# Minibinder substitutions against a Bacillus cereus group C1q domain-containing protein

The target is a C1q domain-containing protein from the Bacillus cereus group: MIQSAFRATINQSQTIGTTFTKVLFPQELFDLNNEYNPATSTFVPAQRGVYLVQATISITQSGATTSGTNLEIWVNGNAVAVETESVPIDAPLVNTITVSAILSLFGGNTVEIFAFNLPVSLNTLKDIAFVHFEAARFPSPTE

The starting minibinder is: ESELSKAVKQLVKNQIERLKKHKGGDEPNLESVYKRLKNFLKKFFKKTGPKGFEEVLKDFEKIFRKEAKKKGFSFFQ

A model of the two together, with the target as the first chain:
Amino acid sequence: MIQSAFRATINQSQTIGTTFTKVLFPQELFDLNNEYNPATSTFVPAQRGVYLVQATISITQSGATTSGTNLEIWVNGNAVAVETESVPIDAPLVNTITVSAILSLFGGNTVEIFAFNLPVSLNTLKDIAFVHFEAARFPSPTE
Amino acid sequence: ESELSKAVKQLVKNQIERLKKHKGGDEPNLESVYKRLKNFLKKFFKKTGPKGFEEVLKDFEKIFRKEAKKKGFSFFQ
């Protein structure tokens, strides 16, 4: 029985810049099929299949200006899912943004999370509740 | 030049450079980058009012086409 799933987080705040920034999740909670590389924060499925892929980040507000955050799932360097949140200057101190997709992937595909903030860089929170990246394979053809 | 305009210009340049270096950087990927950035700016702009940001959006479209042409991408949009 093929078991393909992972979940990862970060235990330090990360700065998300004003250009596309790879979101890092170096703290692996589990990886059932050794498909997640925490050193590169990259998921590489071993088999073709249908996968649920999700990522959440939580961004602290600067309080200095209205800002916007873009969060994307990239497969082989191309965006396949996008979530966008714009936040007024007087918004709550923390905004949580989730991007998710059900994806048809081939073995060896690279899956990464990218984000940017405009007009200024902002910091993520840390810990599993606020920042996480995960995927799981549905029962699906391998061909 | 505003802080937003500078950040948008840098974002555009970085993405087009990445697409040029990527072996699969073709016209569909370029269009995807353009549309995602434009949609982000439109959503951001809706929150801050119409006047100044219409010019930023026009500038974005001009800058994007200029940078894409510099890197050898065609632009049929």

All structures and effects described here come from a prediction model rather than measurement, and real binding may differ.

Step 1. The binder takes phenylalanine in place of Lys23 in helix 1 and glutamate in place of Pro50 in a loop. Neither old residue touches the target steadily. The pair is predicted to improve binding and gives the new working design. Phe23 rests on target Gly77, Glu50 hydrogen-bonds to target Thr66, and binder Lys47 reaches target Ser86. Either substitution could help by extending the interface.

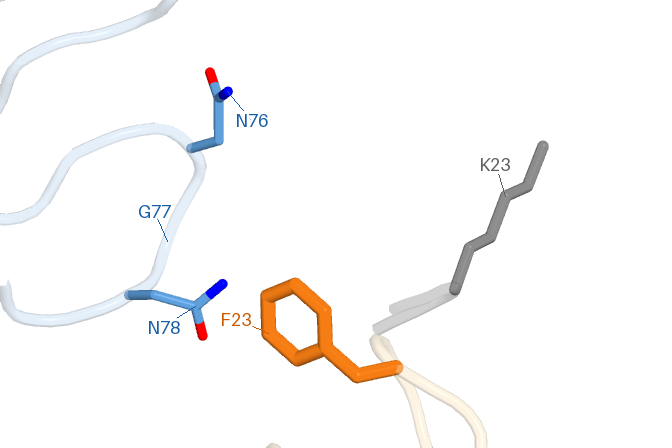
Phenylalanine (new, orange) in place of Lys23 (old, gray), near target Asn76, Gly77 and Asn78 (blue). Throughout, dashed lines are the polar contacts of just the one model drawn; the text follows the consensus of the predictions, so the two can differ.

Step 2. Helix 2 takes asparagine in place of Arg36, which forms a salt bridge with target Glu72, and valine in place of Leu37, which contacts target Phe20 and Phe116. This is predicted to impair binding and is dropped. Asn36 offers Glu72 an uncharged hydrogen bond and Val37 loses steady contact, so both may be too short.

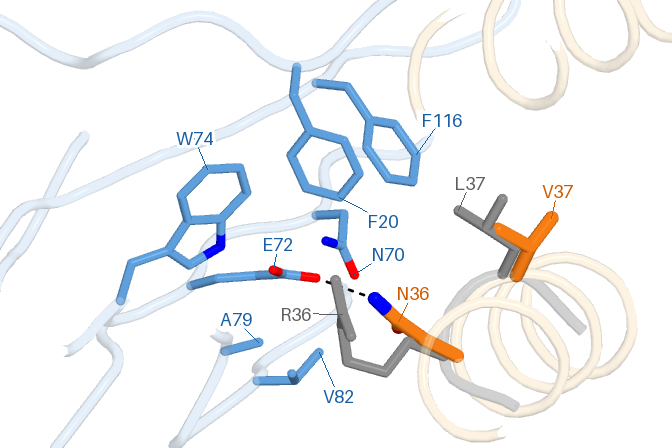
Asparagine and valine in place of Arg36 and Leu37, near target Phe20, Glu72 and Phe116.

Step 3. Tyrosine goes in place of Glu3, which grazes target Pro119 and Val120, and methionine in place of both Gln15 and Lys47. Gln15 lies against target Phe20, while Lys47 pairs with target Glu85 and hydrogen-bonds to the target's Ser86 backbone. Predicted to destabilize the complex greatly, the set is discarded. No reliable pose emerges, though losing lysine's polar bonds is a plausible cost.

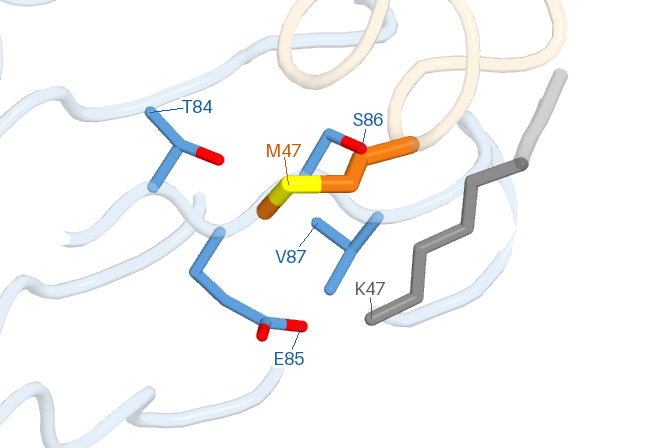
Methionine in place of Lys47, overlaid on the earlier pose near target Glu85 and Ser86.

Step 4. Helix 1 takes valine in place of Leu11, which nestles among target Thr19, Phe20, Phe116 and Leu118, and tryptophan in place of Phe23, which touches target Gly77. The pair is predicted to impair binding severely and is not kept. The binder's placement becomes uncertain. Valine may underfill the hydrophobic patch, or tryptophan may fit poorly.

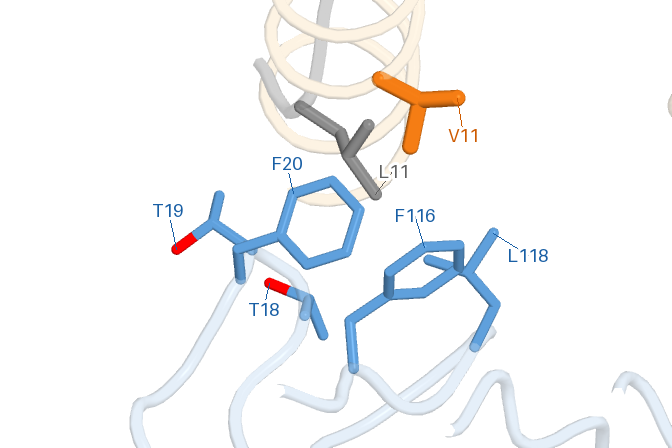
Valine in place of Leu11, near target Phe20, Phe116 and Leu118.

Step 5. The only substitution is asparagine in place of Glu1, which has no steady target contact. It is predicted to stabilize the complex and joins the working design. Asn1 also stays clear of the target. Binder Glu3 now meets target Pro119, but the contacts do not readily explain the gain.

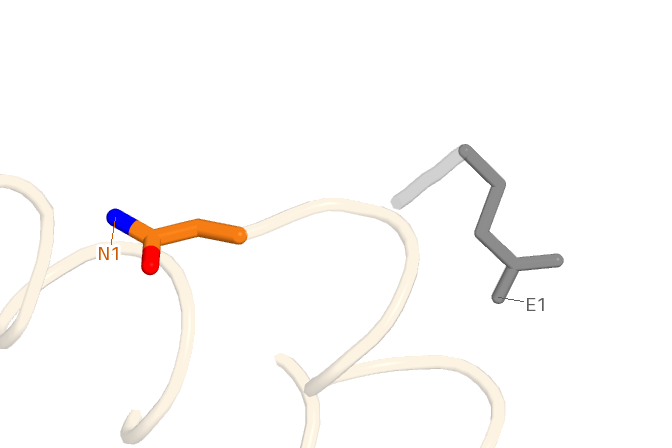
Asparagine in place of Glu1, with the old binder overlaid on the new pose and no target residue nearby.

Step 6. Helix 2 takes alanine in place of Asn29, which hydrogen-bonds to target Asn78. This is predicted to impair binding, so the working design stands. Alanine only brushes Asn78, and the missing bond is a likely cause. Binder Glu3 and Glu50 also lose their packing against target Pro119 and Thr66, respectively.

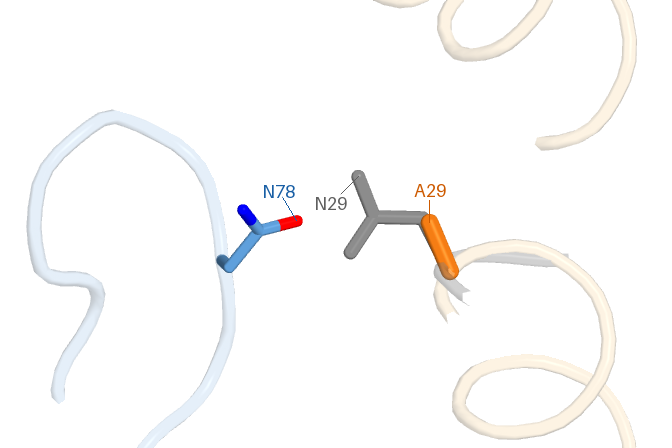
Alanine in place of Asn29, beside target Asn78.

Step 7. Tyrosine goes in place of Phe44, which covers target Thr66, Ser67 and Gly68, and proline in place of Lys47, which engages target Glu85 and Ser86. Together they are predicted to destabilize the complex and are dropped. Tyr44 adds a hydrogen bond to the Thr66 backbone and Pro47 meets target Pro88, but the Glu85 salt bridge disappears and binder Glu50 leaves Thr66. These losses, or proline distorting helix 2, may outweigh the gains.

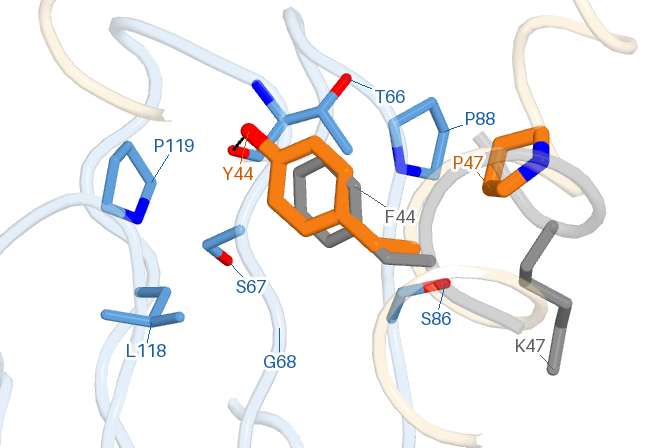
Tyrosine and proline in place of Phe44 and Lys47, near target Thr66, Ser86 and Pro88.

Step 8. The binder takes glutamate in place of Phe44 and lysine in place of Glu50, both of which contact target Thr66. This is predicted to impair binding greatly, and neither is retained. Glu44 hydrogen-bonds to target Ser86 instead, and Lys50 scarcely reaches Thr66. Uncovering the Thr66 stretch probably costs more than the new bond returns.

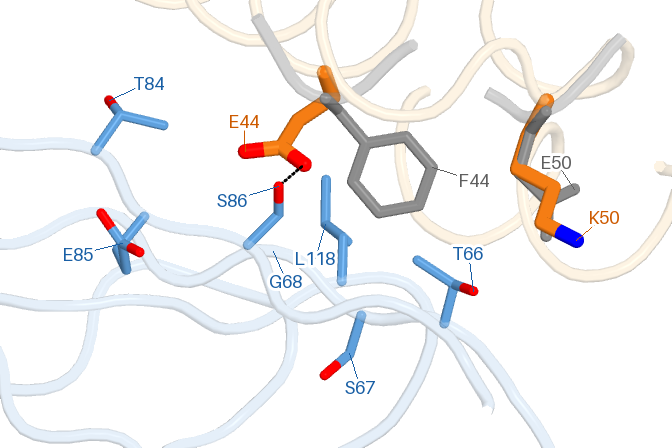
Glutamate and lysine in place of Phe44 and Glu50, near target Thr66, Gly68 and Ser86.

Step 9. Glutamine goes in place of Ala7, which lightly touches target Thr18, Leu118 and Pro119, and phenylalanine in place of Asn29, the partner of target Asn78. The pair is predicted to destabilize the complex sharply and is set aside. Without a dependable pose, crowding by either larger side chain is only a possibility.

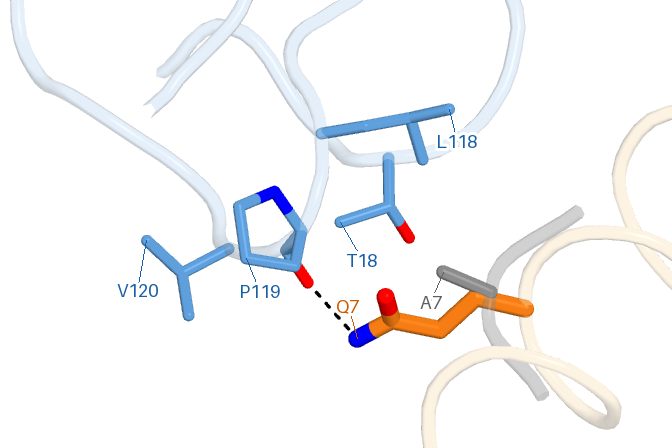
Glutamine in place of Ala7, near target Thr18, Leu118 and Pro119.

Step 10. This step puts lysine in place of Gln10, glutamate in place of Gln15 and alanine in place of Asn29. The old residues respectively graze target Thr19, contact target Phe20 and hydrogen-bond to target Asn78. The set is predicted to improve binding, and all three enter the working design. Lys10 settles against Thr19, Glu15 stays on Phe20, and Ala29 gives up the bond. Since Ala29 alone is unfavorable in step 6, the benefit probably involves Lys10, Glu15 or both.

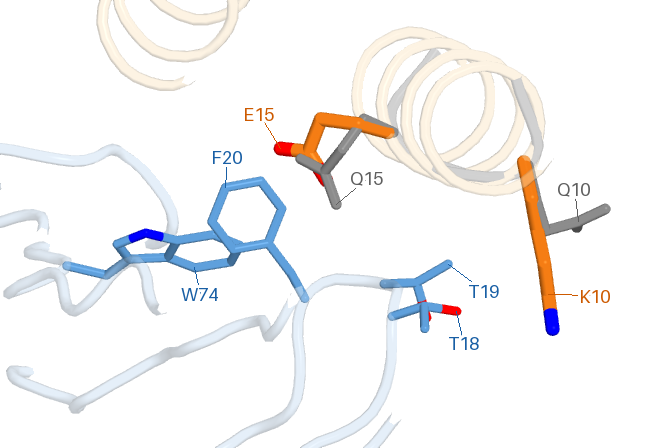
Glutamate and lysine in place of Gln15 and Gln10, near target Thr19 and Phe20.

Step 11. The binder takes phenylalanine in place of Arg18, lysine in place of Glu31 and leucine in place of Glu50. Arg18 lies on target Trp74 and hydrogen-bonds to the target's Gly77 backbone, Glu31 has no steady contact, and Glu50 bonds to target Thr66. Predicted to impair binding, the set is dropped. Phe18 and Leu50 preserve the packing, but their nonpolar side chains lose both hydrogen bonds, a likely reason.

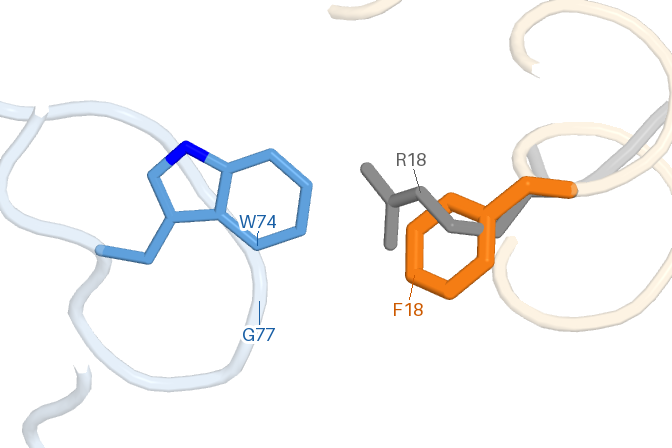
Phenylalanine in place of Arg18, near target Trp74 and Gly77.

Step 12. Glutamine goes in place of Asn14, which touches target Thr19, and tyrosine in place of Phe40, which spans target Gly68, Thr69, Asn70, Thr84, Phe116 and Leu118. The pair is predicted to destabilize the complex and is not kept. Packing persists, and Gln14 and Tyr40 add hydrogen bonds to Thr19 and the Gly68 backbone, respectively. The contacts leave the loss unexplained, although burying a hydroxyl can be costly.

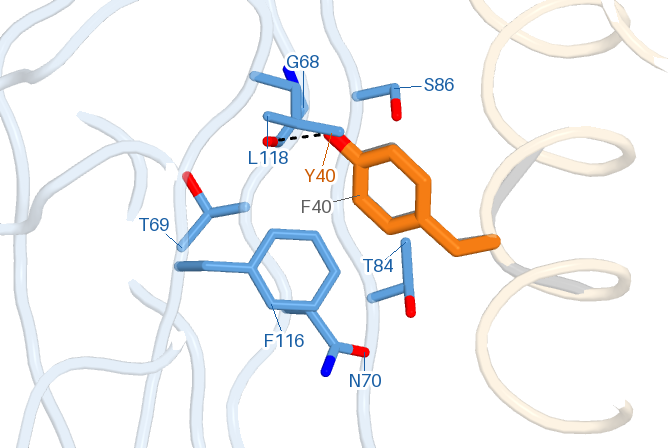
Tyrosine in place of Phe40, near target Gly68, Asn70, Phe116 and Leu118.

Step 13. The substitutions are leucine in place of Asn14, on target Thr19, and glutamine in place of both Phe23, on target Gly77, and Lys43, which skims target Thr84. Predicted binding is essentially unchanged, so the working design stands. Leu14 keeps its contact, Gln23 hydrogen-bonds to target Asn78, and Gln43 rests on Thr84. The gains may offset losing the ring.

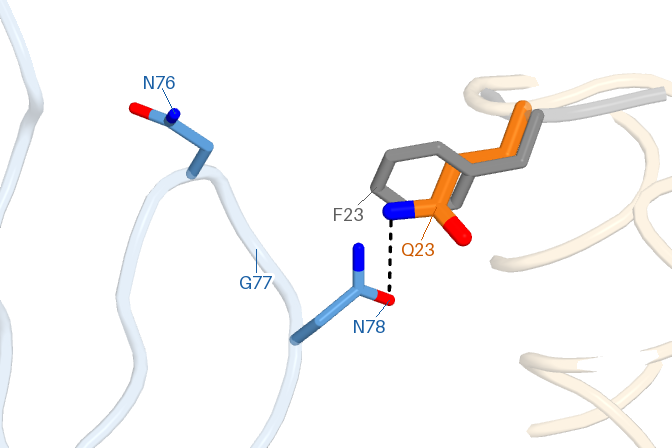
Glutamine in place of Phe23, near target Gly77 and Asn78.

Step 14. Helix 1 takes methionine in place of Ala7, which contacts target Pro119, and alanine in place of Lys10, which contacts target Thr19. This is predicted to impair binding and is discarded. Met7 reaches target Leu118 while binder Leu4 loses it, and Ala10 and binder Asn14 fall away from Thr19. Helix 1 may sit less well, despite new contacts elsewhere.

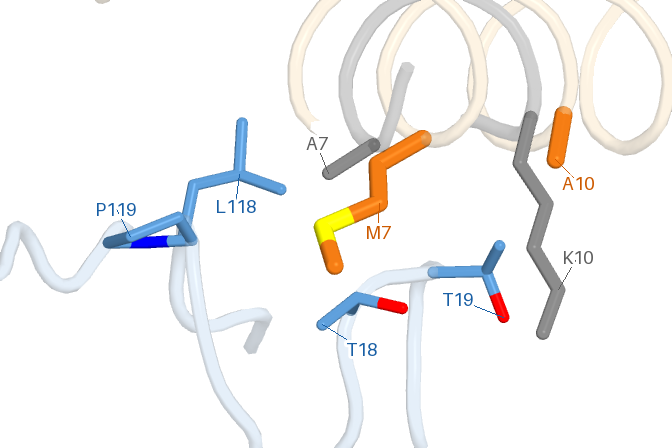
Methionine and alanine in place of Ala7 and Lys10, near target Thr19, Leu118 and Pro119.

Step 15. Aspartate goes in place of His22 in helix 1 and leucine in place of Phe73 in a loop, neither in steady contact with the target. The complex is predicted to be about as stable as before, and the pair is not adopted. The new residues also stay off the interface, which probably explains the indifference.

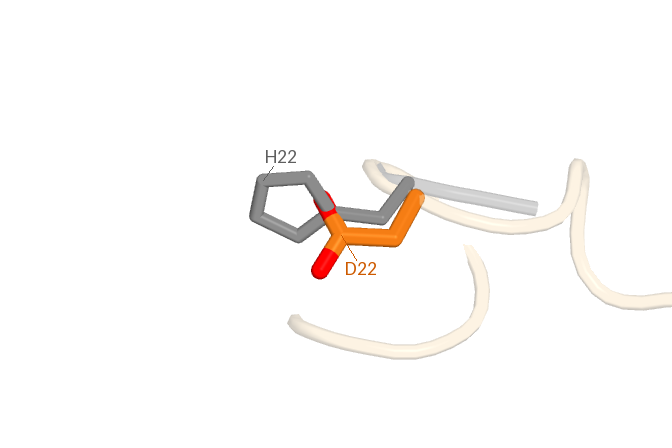
Aspartate in place of His22, with no target residue nearby.

Step 16. The binder takes phenylalanine in place of Arg36, which pairs with target Glu72 and lies against target Ala79 and Val82. This single substitution is predicted to destabilize the complex greatly and is rejected. No trustworthy pose remains. A rigid, neutral ring probably cannot replace arginine's reach and charge beside Glu72.

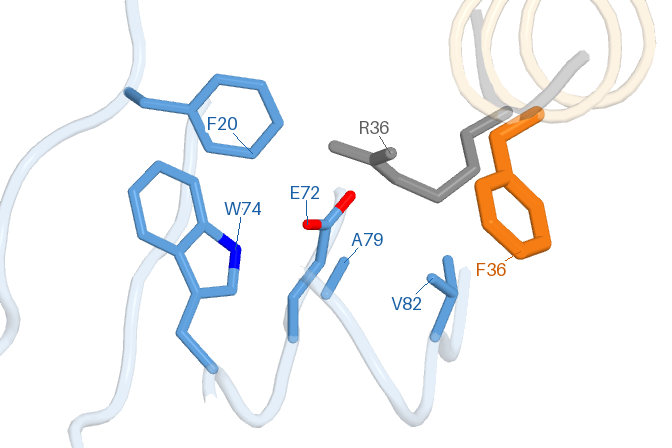
Phenylalanine in place of Arg36, near target Glu72, Ala79 and Val82.

Step 17. Methionine goes in place of Glu3, tyrosine in place of Arg36 and histidine in place of Glu50. The old residues respectively graze target Pro119 and Val120, pair with target Glu72 and bond to target Thr66. The set is predicted to impair binding severely and is dropped. The binder cannot be placed reliably, and step 16 suggests that losing arginine could be enough.

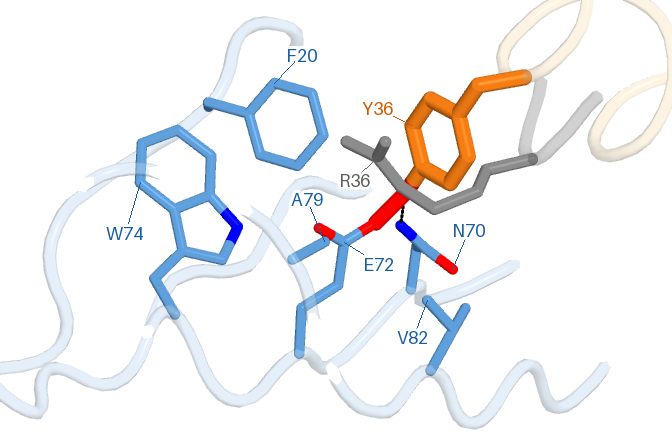
Tyrosine in place of Arg36, near target Glu72, Trp74 and Val82.

Step 18. The binder takes glutamine in place of Arg18, which engages target Trp74 and Gly77, and tryptophan in place of Thr48, which touches target Thr66. Predicted to destabilize the complex greatly, the pair is not kept. Neither new residue holds a steady contact, and binder Glu50 loses Thr66. Glutamine may be too short and tryptophan too bulky.

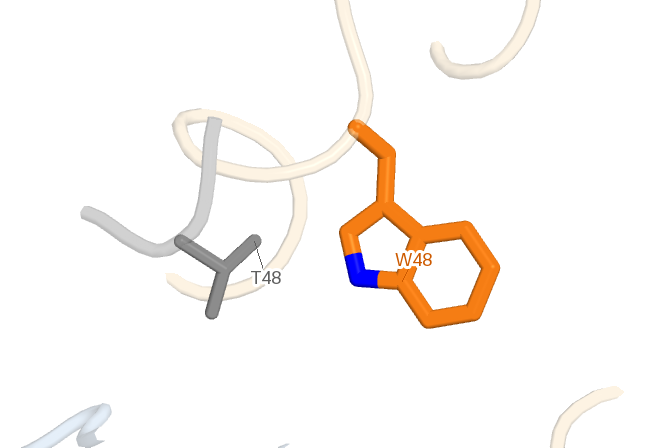
Tryptophan in place of Thr48, with the old binder overlaid on the new pose and no target residue nearby.

The best design is the working design from step 10, carrying Asn1, Lys10, Glu15, Phe23, Ala29 and Glu50. It is predicted to bind far better than the start, with a confidently modelled interface: NSELSKAVKKLVKNEIERLKKHFGGDEPALESVYKRLKNFLKKFFKKTGEKGFEEVLKDFEKIFRKEAKKKGFSFFQ

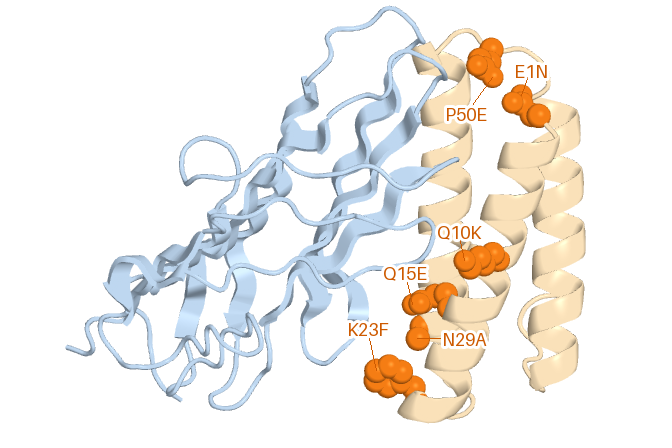
The final complex, with the target pale blue, the binder pale orange and the substituted side chains as orange spheres.

The predictions favor a hydrophobic core, with binder Leu11, Leu37 and Phe40 covering the target patch of Phe20, Phe116 and Leu118, and binder Phe44 over target Thr66 to Gly68. Around it they favor charged side chains that reach polar partners. The clearest case is binder Arg36 at target Glu72. Combined substitutions also support Arg18 at target Trp74 and Gly77, Lys47 at target Glu85, and Glu50 at target Thr66.

The predictions disfavor an aromatic ring at binder position 36. More tentatively, since these changes never come alone, they disfavor shortening Leu11 or Leu37, making Phe40 or Phe44 more polar, enlarging Ala7 or Thr48, and putting proline in helix 2. An added hydrogen bond is no assurance of better predicted binding.